The starting design is a nanobody against a phage head closure protein from Paraburkholderia.

Target sequence: MRIGDFNQRATLQAPDDGREEGGQPSTQWVDVAKGVPCNVLANTGRAQIAAGADVSIVQASVRVRWRTDVTAGMRLVSGGATFSIKAVLPDFAKRNFVDLVCEVID

Starting nanobody: EVQLVESGGGLVQAGESLRLSCAASGSISSMVIVGWYRQPPGKQREGVAAIYGDVGPKYAESVKGRFAISKANAKNTVYLQMNSLRPEDTAVYYCKVYTGGRWYWGQGTQVTVSS

Predicted complex (target, then binder):
């Protein structure tokens, strides 16, 4: 992975646990940060391929600048693609970036 | 594993101010979304104010210009400053927080505004 090349922009979203009229649950997505500088690195499902699993899952590694407000269950939206965040890997040593392990929805 | 406790409610006269606090405790990480909701007597719970991360605060139309939401991340505390209170602001006020990938609700604090 490369540090410092933040040429893309994404919107960070969190799930809102709002309720529909009639009390049924629904998931709405709310923006928690707009114009987030990021670098999207295509990441293959190599671990899943090595295990002989179905390779239809599209994964990406998305690097953002250091922040502490991102958790699994959030998503990034950029360029018509949605990145569902599955894991958060912070650069604790230098606090330069956070790497987000994502599944691509689109 | 996260608990939210509201405080600062009470009985006040119309035109007065109150400041509500919501202290988060337990295994808490960054409070990404913080908000205040209220349930007036005999009515459904309604949104009052929220801070959505870096996007900034949003307010119900009925409280704009009178209420101010804030948070102190170092203290894991959310505030609601309520100025120019009116009898229709009478409600149980609840805080709601998104942290650690989950939503949490407080138990509520009563605010009663007499005319």
């Amino acid at each position: 992975m490369r540090i410092g090349d933040f040429n893309q922009r994404a919107t960070l979203q969190a799930p809102d646990d709002g309720r529909e009229e009639g009390g049924q649950p629904s998931t709405q997505w709310v923006d928690v940060a707009k114009g987030v500088p990021c670098n999207v690195l295509a990441n293959t499902g190599r671990a899943q391929i090595a295990a002989g699993a179905d390779v239809s899952i599209v994964q990406a590694s998305v690097r953002v600048r250091w922040r502490t407000d991102v958790t699994a269950g959030m998503r990034l939206v950029s360029g018509g693609a949605t990145f569902s965040i599955k894991a958060v890997l912070p650069d604790f040593a230098k606090r330069n970036f956070v790497d987000l392990v994502c599944e691509v929805i689109d | 594993e996260v608990q939210l406790v509201e405080s600062g409610g009470g009985l006040v006269q119309a035109g007065e101010s109150l400041r509500l606090s919501c202290a988060a405790s337990g295994s808490i990480s960054s409070m990404v979304i913080v908000g205040w909701y209220r349930q007036p007597p005999g009515k459904q719970r309604e949104g009052v104010a929220a801070i959505y991360g870096d996007v900034g605060p949003k307010y119900a139309e009925s409280v704009k210009g009178r209420f101010a939401i804030s948070k102190a991340n170092a203290k894991n505390t959310v505030y609601l400053q309520m100025n120019s209170l009116r009898p229709e602001d009478t409600a149980v006020y609840y805080c709601k927080v998104y942290t650690g990938g989950r939503w949490y609700w407080g138990q509520g604090t009563q605010v009663t505004v007499s005319s």

Residues are numbered sequentially along each chain, not by an antibody scheme. The structures and outcomes described here are all computed, not measured.

In CDR1, S30 hydrogen-bonds to target T68, while V32 rests against target V32, D69 and M74, and I33 also meets target V32. In CDR2, Y52 lies against target V30, and V55 against target D31 and V32. Binder D54 makes a backbone hydrogen bond with target V32 and a salt bridge with target R67. In CDR3, K96 pairs with target D16 and D17, Y98 covers target A14, P15 and M74, and W103 lies along target P15 to D17.

Each step alters the parent, meaning the best design so far.

## Step 1: positions 31 and 34

What happens with M31->L and V34->A in CDR1? The pair brings a large predicted loss, and the nanobody can no longer be placed reliably. Neither original residue steadily touches the target, so contacts do not explain this. One or both may support the loop's shape.

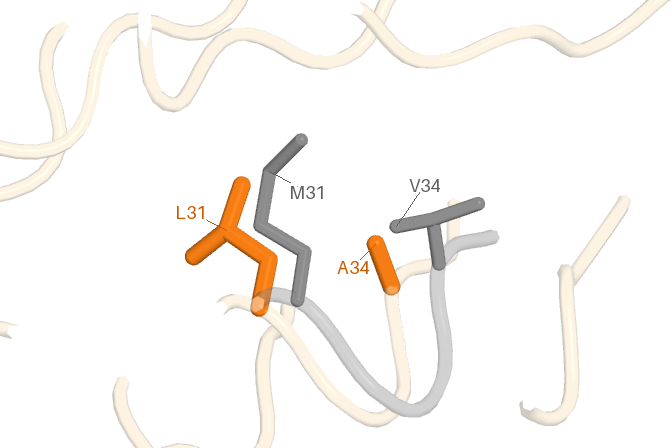
M31->L and V34->A, with old side chains gray and new ones orange; target residues, blue in these close-ups, are too distant to appear here. Throughout, dashed lines are the polar contacts of just the one model drawn; only those that persist from model to model count as bonds in the text.

## Step 2: position 98

How does Y98->F in CDR3 fare? Predicted affinity is lower. Phenylalanine keeps the ring that meets target A14, P15 and M74, yet its placement is uncertain. The missing hydroxyl seems to matter, though no hydrogen bond accounts for it.

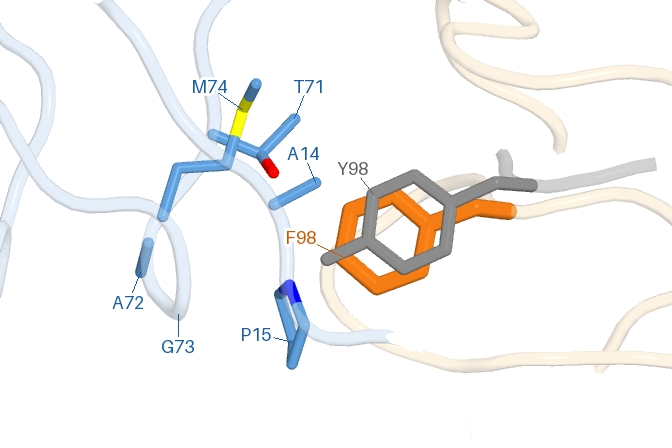
Y98->F beside target A14, P15 and M74.

## Step 3: position 52

What does Y52->F do in CDR2? It ranks worse, without a dependable binding mode. Y52 lies against target V30, a nonpolar contact that phenylalanine could in principle make too, so that contact leaves the loss unexplained.

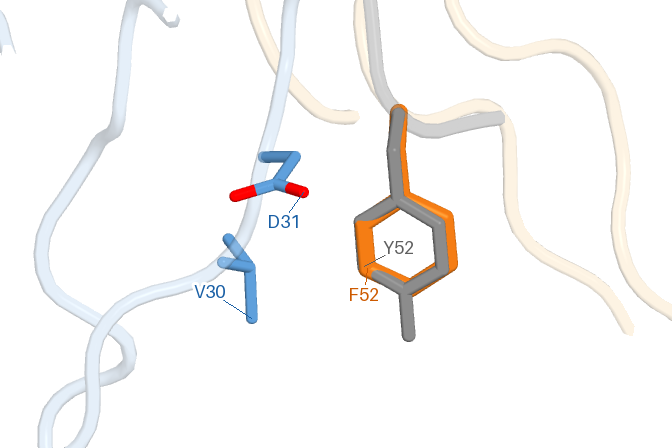
Y52->F beside target V30 and D31.

## Step 4: positions 30 and 32

What follows from S30->V with V32->L in CDR1? Computed binding goes up, and this becomes the parent. Binder V30 gives up serine's hydrogen bonds to target T68 but stays against target D69. L32 keeps valine's partners, target V32, D69 and M74, while binder Y98 loses touch with M74. The longer leucine may fill this largely nonpolar patch better, but neither substitution is tested alone.

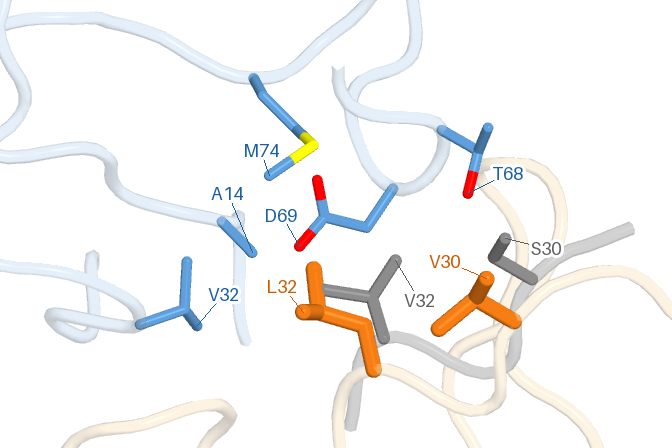
S30->V and V32->L among target A14, V32, T68, D69 and M74.

## Step 5: position 55

How does V55->Y in CDR2 compare with the new parent? It is computed to be unfavorable. Tyrosine keeps valine's contacts with target D31 and V32 and extends to A33 and K34. Touching more of the target does not ensure a better fit, and the ring may be awkward to accommodate.

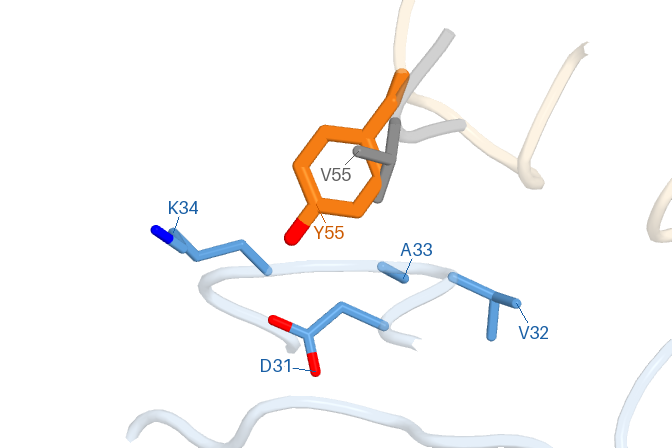
V55->Y along target D31, V32, A33 and K34.

## Step 6: position 32

What is the effect of L32->S? Predicted affinity is much lower, and the model finds no settled arrangement. A small, polar serine probably cannot replace leucine's hydrophobic contact with target V32 and M74.

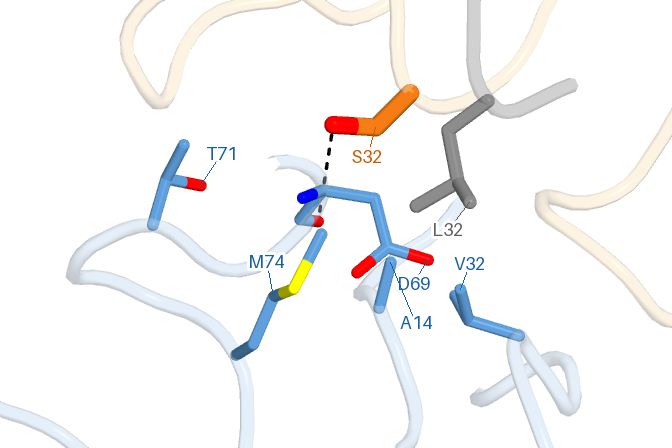
L32->S near target V32, D69 and M74.

## Step 7: position 32

And L32->F? This ranks far worse, with the docking left uncertain. Phenylalanine is hydrophobic, but its broad, rigid ring may not fit where leucine sits among target V32, D69 and M74.

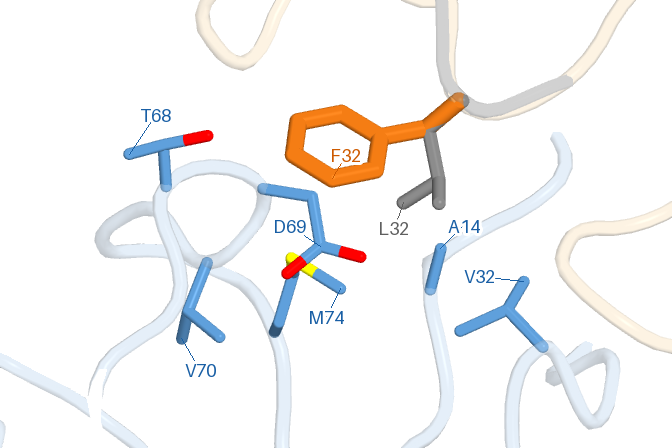
L32->F, laid onto the parent's pose, near target V32, D69 and M74.

## Step 8: position 54

What comes of D54->F in CDR2? The result is a large predicted loss and no trustworthy pose. In this parent, D54 holds target V32 through a backbone hydrogen bond and no longer makes its initial salt bridge. Phenylalanine has the same backbone groups, so the likely problem is a bulky, uncharged ring near target R67.

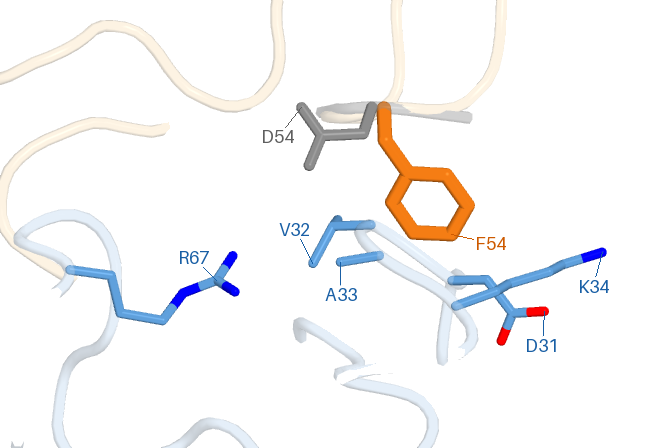
D54->F, laid onto the parent's pose, near target V32, A33 and R67.

## Step 9: position 52

How does Y52->L turn out? Computed binding falls sharply, and the complex is poorly defined. Leucine might seem a natural partner for target V30, but with phenylalanine also losing, the position appears to need more than a nonpolar side chain.

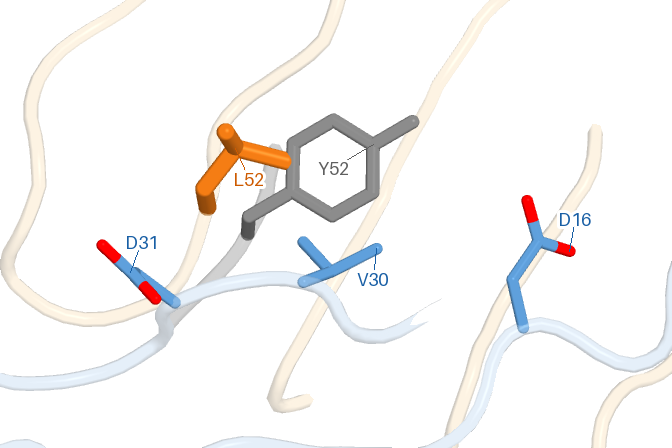
Y52->L near target D16, V30 and D31.

## Step 10: position 32

What about L32->A? It is computed to be strongly unfavorable, again without a reliable placement. Alanine removes bulk without adding polarity, which suggests that reaching target V32 and M74 takes a longer side chain.

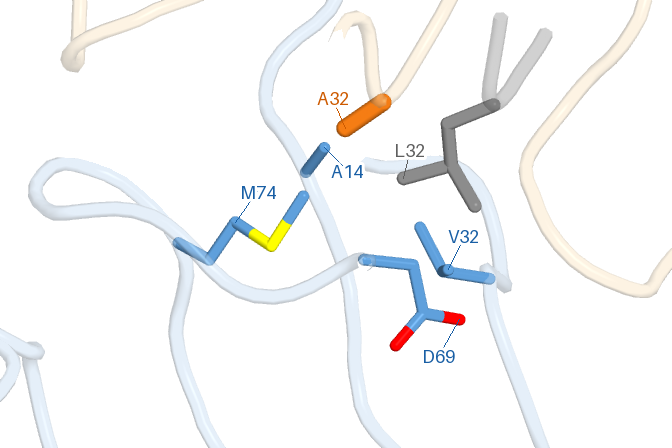
L32->A near target A14, V32, D69 and M74.

## Step 11: positions 52 and 101

What if Y52->F is combined with G101->S in CDR3? The pair ranks far worse, and its pose is doubtful. Y52 meets target V30, whereas G101 only grazes target T71. Y52->F already lost on an earlier parent, so serine's share cannot be separated.

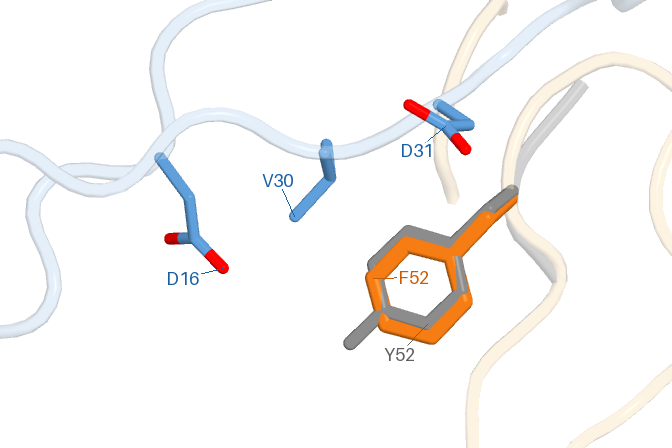
Y52->F, laid onto the parent's pose, near target D16, V30 and D31.

## Step 12: positions 52 and 100

How do Y52->R and G100->H perform together? Predicted affinity drops steeply, with no clear way of docking. Arginine replaces the ring against target V30 with a flexible, charged chain, and histidine adds bulk where glycine just brushes target T71. Either could be responsible.

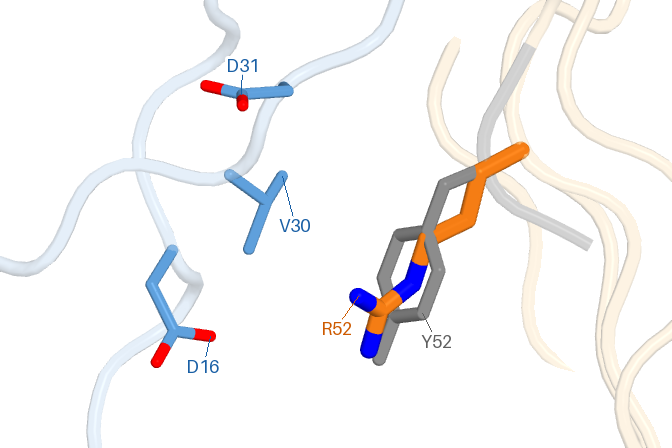
Y52->R near target D16, V30 and D31.

## Step 13: position 54

What does D54->E change? It gives a predicted gain and is carried forward. Glutamate keeps the backbone hydrogen bond to target V32, adds contact with A33 and forms a salt bridge with R67. Its extra methylene probably brings the charge within reach of R67, outweighing any repulsion from nearby target D69.

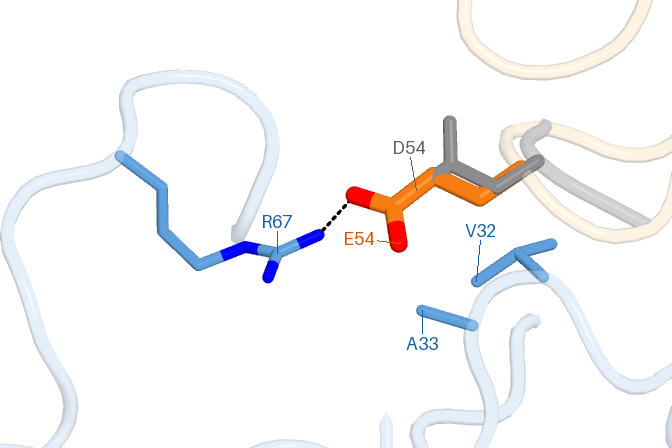
D54->E beside target V32, A33 and R67.

## Step 14: position 54

Where does E54->S lead? Computed binding goes down a long way. Serine retains the backbone hydrogen bond and adds another to the backbone of target V32, but loses the A33 contact and the R67 salt bridge. Escaping the like charge of target D69 apparently does not repay those losses.

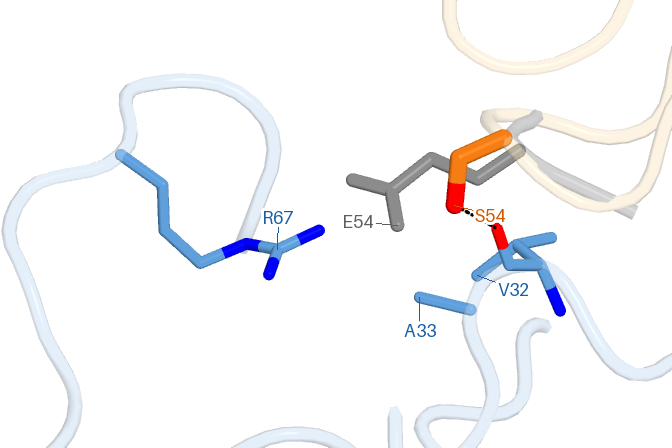
E54->S beside target V32, A33 and R67.

## Step 15: positions 32 and 100

What results from L32->F with G100->A? The predicted loss is large, and the binding mode is unresolved. Phenylalanine again replaces the leucine against target V32, D69 and M74. Since that substitution lost heavily alone, little can be learned about alanine near target T71.

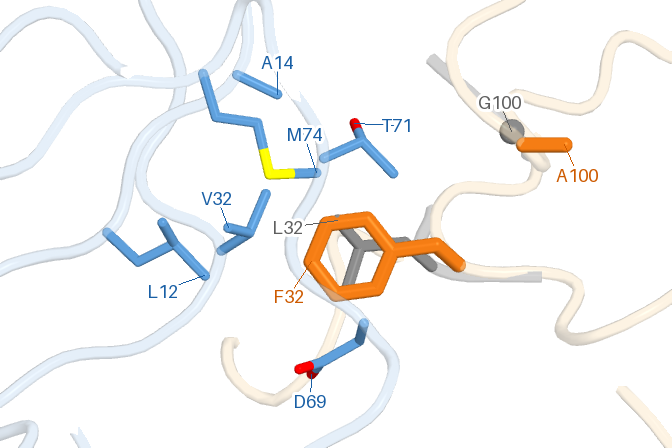
L32->F and G100->A near target V32, D69, T71 and M74.

## Step 16: position 103

How does W103->Y in CDR3 fare? It ranks better and becomes the parent. Tyrosine keeps the hydrogen bond to the backbone of target P15 and the contacts with D16 and D17, though it no longer rests against P15. Binder K96 trades its salt bridge with target D16 for one with E20 and settles against D17, to which binder W105 now hydrogen-bonds. The smaller ring may let these neighbors engage the acidic loop more fully.

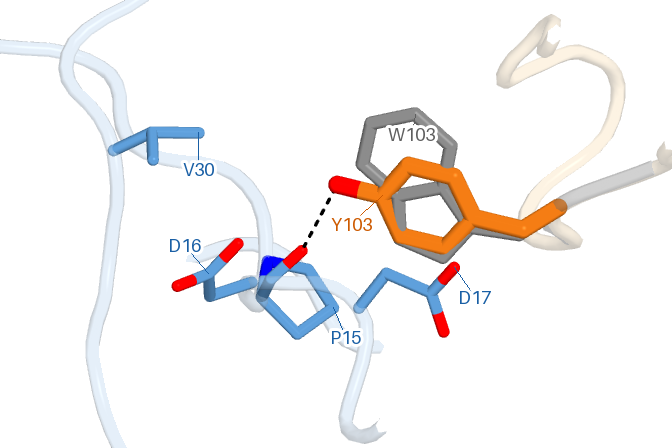
W103->Y beside target P15, D16, D17 and V30.

## Step 17: position 32

What happens with L32->R? Predicted affinity is far lower, and no pose is convincing. Although target D69 offers an opposite charge, arginine would also lie against target V32 and M74, where its charge is probably costly to bury.

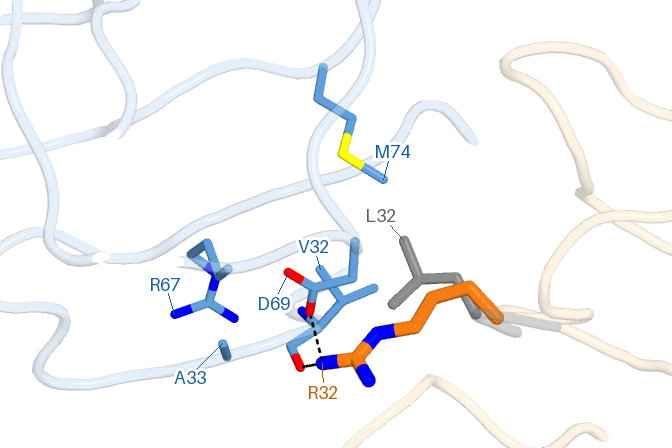
L32->R near target V32, R67, D69 and M74.

## Step 18: position 101

What is the result of G101->E? It is computed to be highly unfavorable, leaving the nanobody's position uncertain. Glycine's faint contact with target T71 explains little. The loop may need glycine's flexibility, or an added acid may suit this acidic surface poorly.

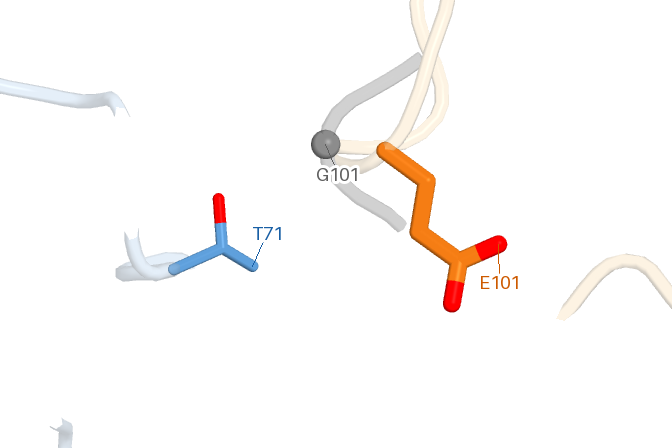
G101->E near target T71.

## The final design and the target's preferences

The best design carries S30->V, V32->L, D54->E and W103->Y. It ranks far better than the start, and its interface is predicted with confidence.

Final nanobody: EVQLVESGGGLVQAGESLRLSCAASGSISVMLIVGWYRQPPGKQREGVAAIYGEVGPKYAESVKGRFAISKANAKNTVYLQMNSLRPEDTAVYYCKVYTGGRYYWGQGTQVTVSS

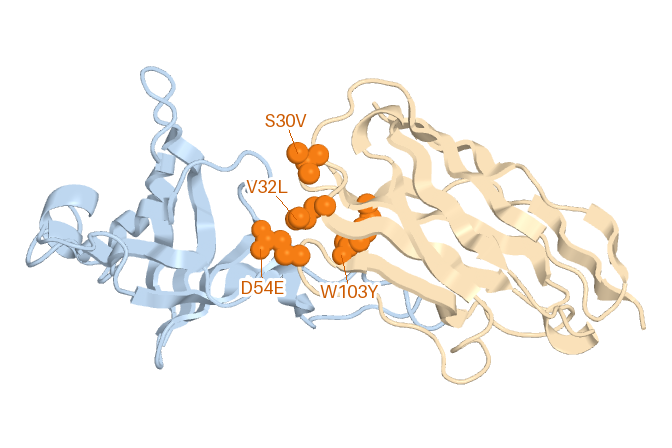
The final complex, with the target pale blue, the binder pale orange and the side chains that differ from the start as orange spheres.

The predictions favor a medium-sized aliphatic side chain at binder position 32, against target V32 and M74. Leucine serves, alongside binder V30 against target T68 and D69, whereas small, aromatic or charged replacements lose heavily. At binder position 54 they favor glutamate, which reaches target R67 while its backbone pairs with target V32.

Tyrosine is preferred at binder positions 52, 98 and 103, facing target V30, A14 and P15, and P15 to D17, respectively. The target's acidic loop is met by a positive charge and hydrogen-bond donors: binder K96 pairs with D17 and E20, while framework Y37 bonds to E20 and W105 to D17.

The predictions argue against removing the hydroxyl from binder Y52 or Y98, enlarging V55 to tyrosine, or placing glutamate at 101. Binder M31, V34 and G100 are changed only in losing pairs, so keeping them is the cautious choice.